# Side-chain swaps in a minibinder for a Flavobacterium receiver domain

The binder covers a helix, the neighboring strand and nearby loops of a response regulator receiver domain-containing protein from Flavobacterium. The helix offers leucines and isoleucines, with an aspartate near one end and lysines toward the other.

Target: MQTNASILLIEDNLIDQLITTKLLKKTFENFHYHVVNDGKEGMDWLNAINYNSIEHLIILLDIKMPGMDGFEFLNNYDALSEELKNKTEIYMLSSTLDPNDLKKANENTYVKKLFNKPLSVDQFVEIIMH

Starting binder, 76 residues: GYYVFAVEKDGYLYVYKITEDGKEYKLVEVNLKTLEAKQVDPDPDRELSEDEPESARRLAKIYKENRGDYFEVEVQ

Backbone model:
């Protein structure tokens, strides 16, 4: 189990921001949580952080957002440094499991898995522990 | 930034947003018995999400399983 990780939640739905953080904090109370409202703010956060202060980063990335959506975020993420990417895992979140979104997520090498909302913490624990 | 939080009153769960300048928005209410969700005040700084009533119902179910817990998040 990773004991010092940071979570970046990129989510525009204010209620889902609350749900996802509540579910995770019950299990991973020692993680550091950062919540931003869209893909642009997510990219701004990534460009501003000191990567040397972070051991592991987990990005929870909503697919459907106004402005820069989840897949547009991944296109911009591709240009970031390998040092950041080597410390980072990305999981996508969706309120529906659209087959087209599932296919696009499976085809993206940065995406470890697509979860349906609300996030199943048991499934998430199983995956990040591997 | 802003805060989002949920509070229970008289059998309902209310979800609020409070902005840094102190503006408070009551976004949704959920009847905890029926799980009927209703948008209350639109946030003038964003378009309404079509998913908010469904998300509010999911929140109410989680809230009922975790009464006594604080439900809040700071958004950057």
């Amino acid at each position: 189990m990773q004991t010092n990780a940071s979570i970046l939640l990129i989510e525009d739905n204010l209620i889902d921001q609350l749900i996802t953080t509540k579910l995770l904090k019950k299990t991973f109370e020692n993680f550091h949580y950062h919540v931003v409202n869209d893909g642009k703010e997510g990219m701004d956060w990534l460009n501003a952080i000191n990567y040397n202060s972070i051991e592991h980063l987990i990005i929870l990335l909503d697919i459907k957002m106004p402005g820069m959506d989840g897949f547009e975020f991944l296109n911009n993420y591709d240009a970031l440094s390998e040092e950041l990417k080597n410390k980072t895992e990305i999981y996508m979140l969706s309120s529906t499991l659209d087959p087209n979104d599932l296919k696009k997520a499976n085809e993206n090498t940065y995406v470890k898995k697509l979860f349906n909302k609300p996030l199943s913490v048991d499934q998430f624990v199983e995956i990040i522990m591997h | 930034g802003y805060y989002v939080f949920a509070v229970e009153k008289d059998g309902y769960l209310y979800v609020y947003k409070i902005t840094e300048d102190g503006k408070e928005y009551k976004l949704v209410e959920v009847n905890l018995k029926t799980l009927e969700a209703k948008q209350v005040d639109p946030d003038p700084d964003r378009e309404l999400s079509e998913d908010e009533p469904e998300s509010a119902r999911r929140l109410a179910k989680i809230y009922k399983e975790n009464r006594g817990d604080y439900f809040e998040v700071e958004v950057q």

All structures and outcomes here are computed, and none has been checked by experiment. Each variant is compared with the baseline, the best design so far. Swaps always refer to the binder.

## R58Y and E74D

Helical Arg58 forms a salt bridge with target Asp16 and rests against Pro118, while Glu74 grazes target Val35. The modelled interface deteriorates sharply. No reliable pose emerges, so the cause stays open.

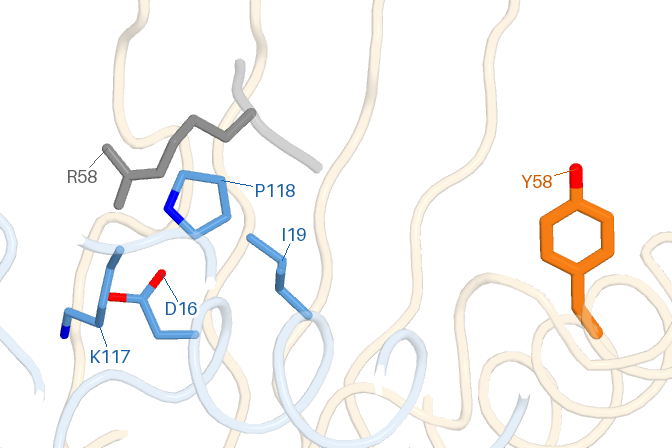
R58Y overlaid on the baseline pose near target Asp16 and Pro118, with the old side chain gray, the new one orange and target residues blue. Each close-up shows one of several predicted models, with close polar atoms joined by dashes; the description keeps to bonds found in a majority of the models.

## R46F, R58I and D69Q

Arg46 touches target Leu14, Arg58 pairs with target Asp16, and loop residue Asp69 pairs with target Lys22 and Lys26. Replacing them is predicted to be highly deleterious. The binding geometry becomes uncertain, and removing three charges together obscures which matters.

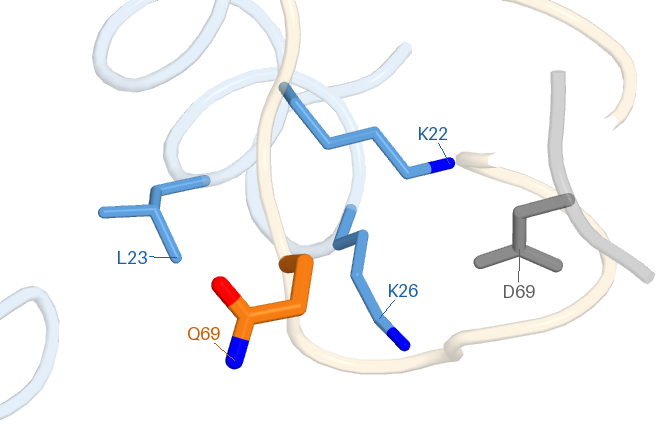
D69Q overlaid on the baseline pose beside target Lys22 and Lys26.

## E72A and V75A

In the binder's last strand, Glu72 skims target Leu18 and Thr21, and Val75 sits against target Gln17, Val35 and Val36. This variant is computed to be very unfavorable. It lacks a dependable pose, perhaps because alanine covers less of the target strand.

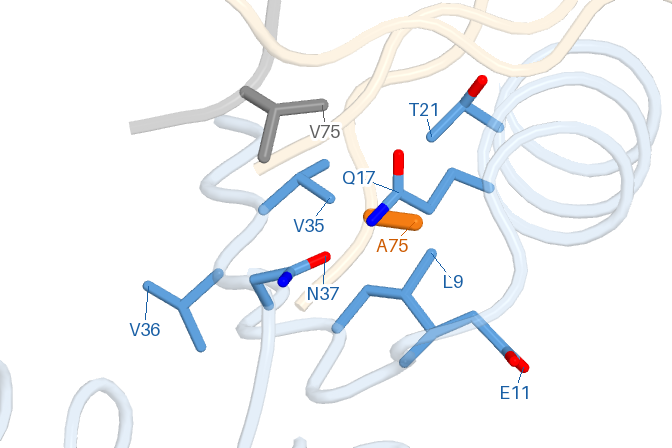
V75A overlaid on the baseline pose near target Gln17, Val35 and Val36.

## N66H and E74N

Loop residue Asn66 hydrogen-bonds to target Lys26, whereas Glu74 only brushes target Val35. The pair is predicted to destabilize the complex greatly. Histidine may suit the lysine less well, but there is no trustworthy pose to check.

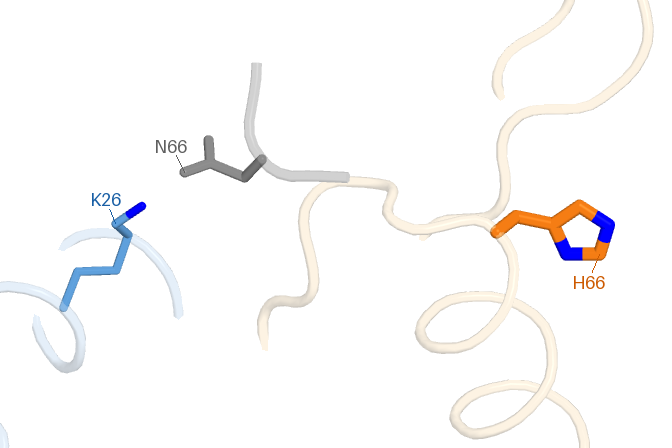
N66H overlaid on the baseline pose beside target Lys26.

## R46Y, V73E and Q76S

Arg46 meets target Leu14, Val73 nestles among target Gln17, Leu18, Thr21 and Val35, and Gln76 hydrogen-bonds to that valine, backbone to backbone. Predicted binding is severely impaired.

Tyr46 adds hydrogen bonds to the backbone of target Asp12 and Leu14. However, Glu73 and Ser76 make no lasting contact, Val75 leaves target Gln17 and Val35, and Asp69 loses its salt bridge to target Lys22. A charge in a largely nonpolar site plausibly loosens the strand.

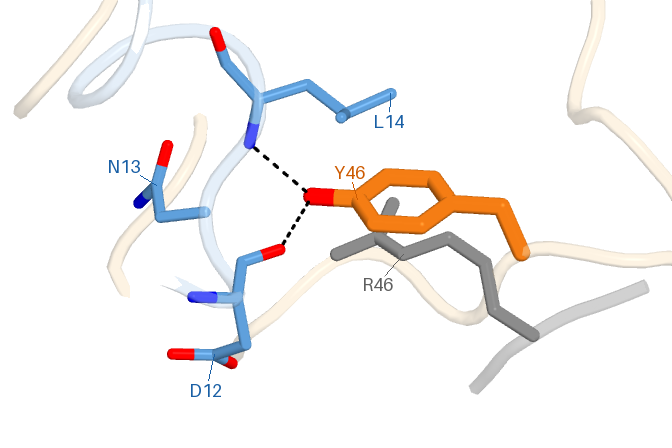
R46Y beside target Asp12, Asn13 and Leu14.

## S55A, R58I and F71Y

Ser55 hydrogen-bonds to target Asn13 and Asp16, Arg58 also engages that aspartate, and Phe71 lies on target Leu18 and Lys22. A large deterioration of the modelled interface follows. The pose is unresolved, though taking both polar partners from the aspartate could be costly.

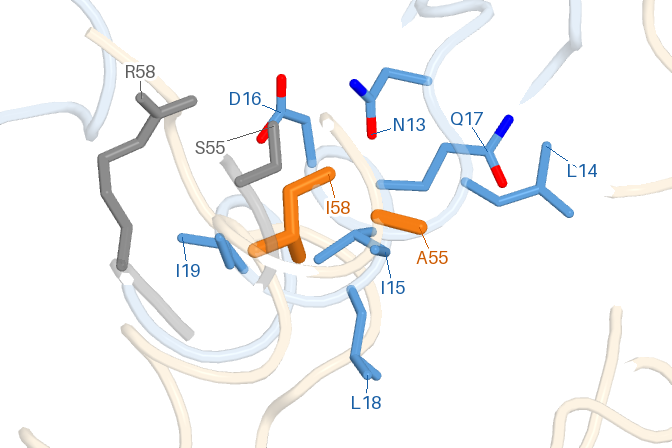
S55A and R58I overlaid on the baseline pose near target Asn13, Ile15 and Asp16.

## E74W and V75M

Glu74 lies at the fringe of target Val35, and Val75 contacts target Gln17, Val35 and Val36. The swaps are computed to be unfavorable.

Trp74 finds no stable partner, and Met75 touches only the valines. Val73's contact and Gln76's backbone bond with target Val35 disappear, suggesting that bulkier residues disturb the strand pairing. Elsewhere, Ile62 leaves target Ile19 and Arg58 approaches the like-charged target Lys117.

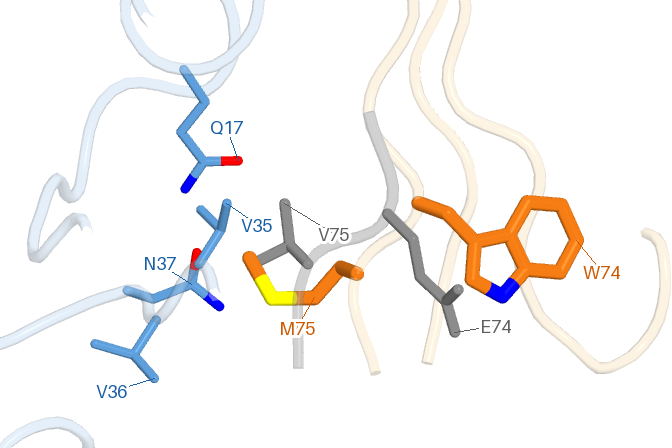
V75M and E74W near target Gln17, Val35 and Val36.

## K17W, D69E and V75I

Binder Lys17 leans on target Leu14, Asp69 pairs with target Lys22 and Lys26, and Val75 covers target Val35 and Val36. Together these swaps are predicted to be strongly deleterious. Placement is uncertain, and crowding by tryptophan or isoleucine is only a possibility.

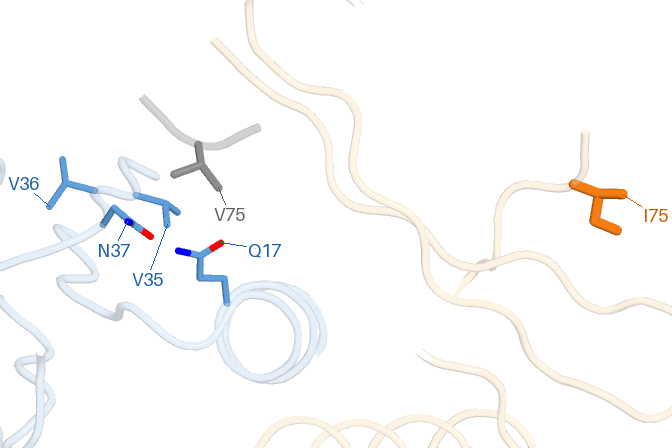
V75I overlaid on the baseline pose near target Gln17, Val35 and Val36.

## Y2T, E72L and V75S

Tyr2 rests on target Leu14 and hydrogen-bonds to Gln17 and Asn37. Glu72 is peripheral, and Val75 lies against the target strand. The complex is predicted to be much less stable. No convincing pose remains, possibly because threonine lacks tyrosine's reach and serine lacks valine's nonpolar surface.

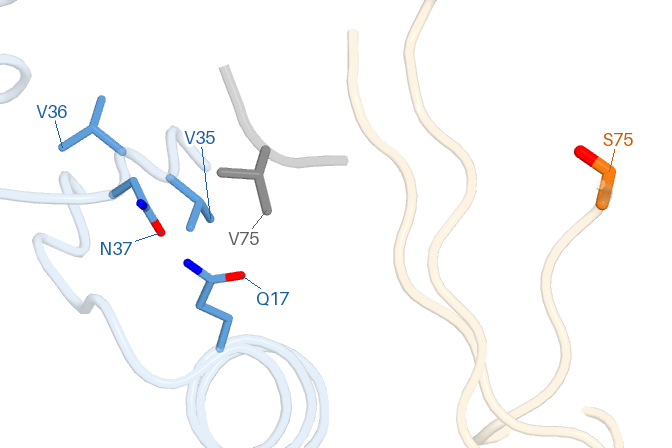
V75S overlaid on the baseline pose near target Gln17, Val35 and Val36.

## K17L, D69T and E72K

Binder Lys17 contacts target Leu14, Asp69 binds target Lys22 and Lys26, and Glu72 skirts target Leu18 and Thr21. The computed effect is very unfavorable. The pose is indeterminate, but losing two acids and adding a lysine near this basic patch may contribute.

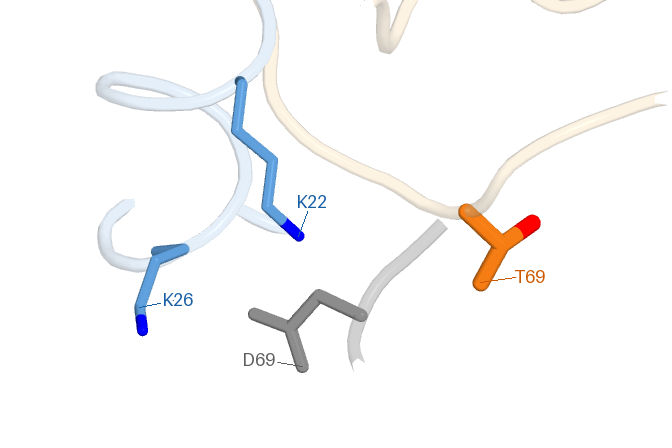
D69T overlaid on the baseline pose beside target Lys22 and Lys26.

## N66F and F71L

Asn66 hydrogen-bonds to target Lys26, and Phe71 spans target Leu18 and Lys22. These swaps are predicted to impair binding heavily. No firm pose is found. Phenylalanine cannot replace the asparagine's hydrogen bond and leucine offers less surface than a ring, so either could matter.

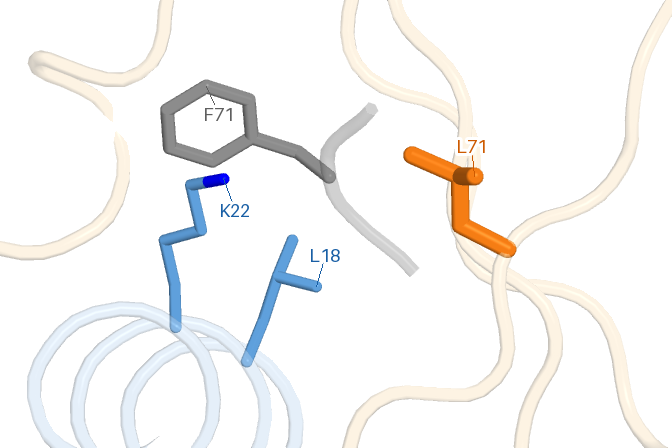
F71L overlaid on the baseline pose beside target Leu18 and Lys22.

## Q39A and R58N

Gln39 has no persistent target contact, while Arg58 touches target Asp16 and Pro118. The modelled interface improves, and both swaps enter the baseline.

Ala39 stays off the interface, and Asn58 keeps the proline contact without the salt bridge. Val15 now meets target Ile15, while Arg46 leaves target Leu14 and Asp69 loses target Lys26. The contacts do not readily explain the gain. A small, neutral, polar residue may suit position 58, near target Lys117, but neither swap is tested alone.

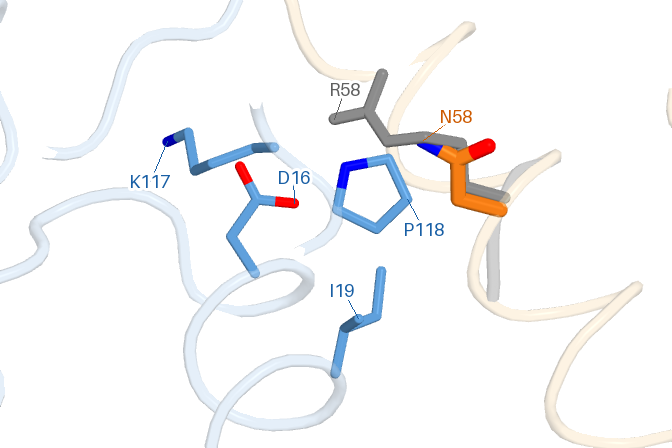
R58N near target Asp16, Lys117 and Pro118.

## I62M and V75I

Helical Ile62 sits on target Ile19 and Leu23, and Val75 on target Val35 and Val36. Against the new baseline, the pair is predicted to destabilize the complex substantially.

Met62 additionally reaches target Lys22, and Ile75 trades target Val36 for Gln17. Asp69 loses its hold on target Lys22, and Val73 leaves target Gln17. The longer side chains may displace their neighbors.

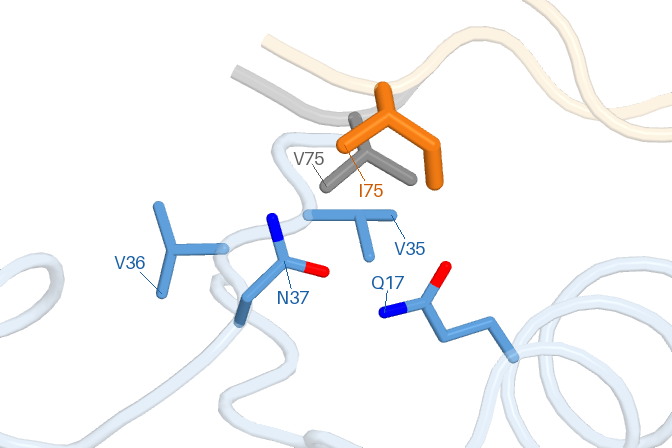
V75I near target Gln17, Val35 and Val36.

## E72Q and V73P

Glu72 lightly contacts target Leu18 and Thr21, and Val73 fits between the target's helix and strand. Here the modelled interface deteriorates drastically. No credible pose results. Proline lacks a backbone NH and may distort the binder's strand.

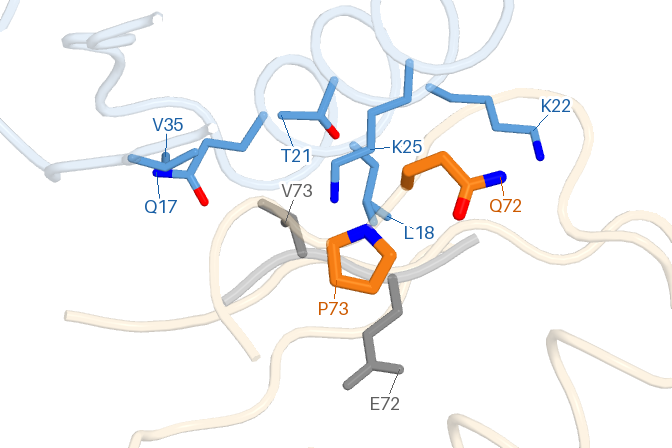
V73P and E72Q overlaid on the baseline pose near target Leu18, Thr21 and Val35.

## I62L, D69E and Y70K

Ile62 contacts target Ile19 and Leu23, Asp69 pairs with target Lys22, and Tyr70 just grazes that lysine. The combination is predicted to be beneficial, and all three swaps join the baseline.

Leu62 extends its packing to target Lys22, Glu69 forms salt bridges with target Lys22 and Lys26, and Lys70 makes a backbone hydrogen bond to target Lys22. Glutamate's extra length may help it span the lysines. D69E also appeared in an unfavorable variant, however, so the credit stays with the combination.

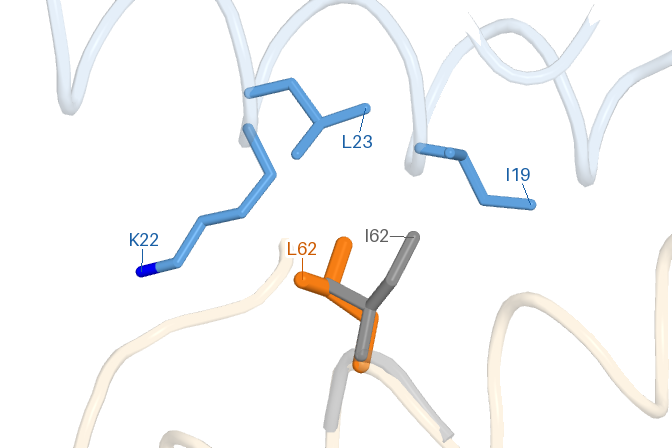
I62L beside target Ile19, Lys22 and Leu23.

## D51N and L62K

Asp51 hydrogen-bonds to target Ser95, and Leu62 lies against target Ile19, Lys22 and Leu23. Binding is predicted to suffer greatly. The pose becomes unreliable, perhaps because lysine brings positive charge to a nonpolar patch bordered by target lysines.

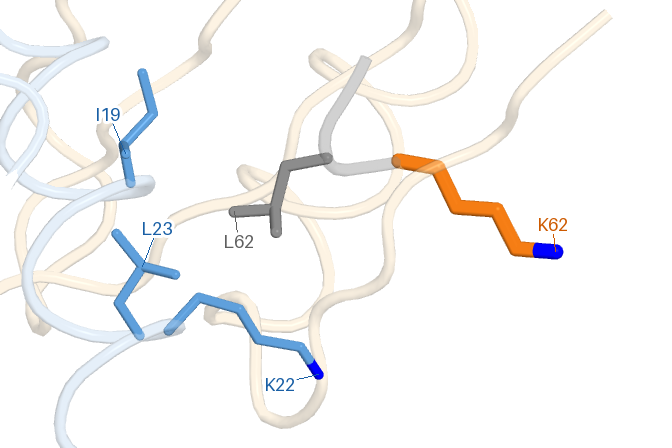
L62K overlaid on the baseline pose near target Ile19, Lys22 and Leu23.

## What this target wants from a binder

The best design carries Q39A, R58N, I62L, D69E and Y70K. Its interface is confidently modelled and computed to be far more favorable than the starting one.

Final binder: GYYVFAVEKDGYLYVYKITEDGKEYKLVEVNLKTLEAKAVDPDPDRELSEDEPESARNLAKLYKENRGEKFEVEVQ

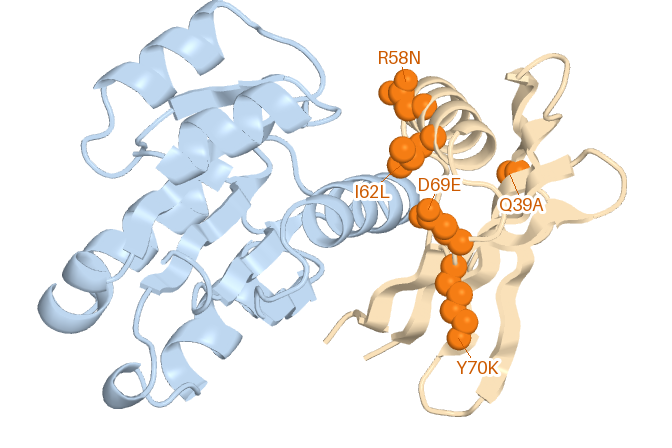
The final complex, with the target pale blue, the binder pale orange and the changed side chains as orange spheres.

The predictions favor nonpolar cover for target Leu14, Ile15, Leu18, Ile19 and Leu23, supplied by binder Tyr2, Val4, Val15, Val28, Leu59 and Leu62. Around target Lys22 and Lys26, they favor an acid at binder position 69, asparagine at 66 and phenylalanine at 71. Small polar residues suit the rim, with binder Ser55 at target Asn13 and Asp16, Asn58 at target Pro118 and Asp51 at target Ser95.

Along the target strand, the predictions favor compact valines at binder positions 73 and 75, with Gln76 bonded to the backbone of target Val35. Every variant replacing either valine fares worse in the models. Other things to avoid are tyrosine or isoleucine at 58, lysine at 62 and a neutral residue at 69. Since swaps always came in groups, these preferences are inferences, and some retained positions were never varied.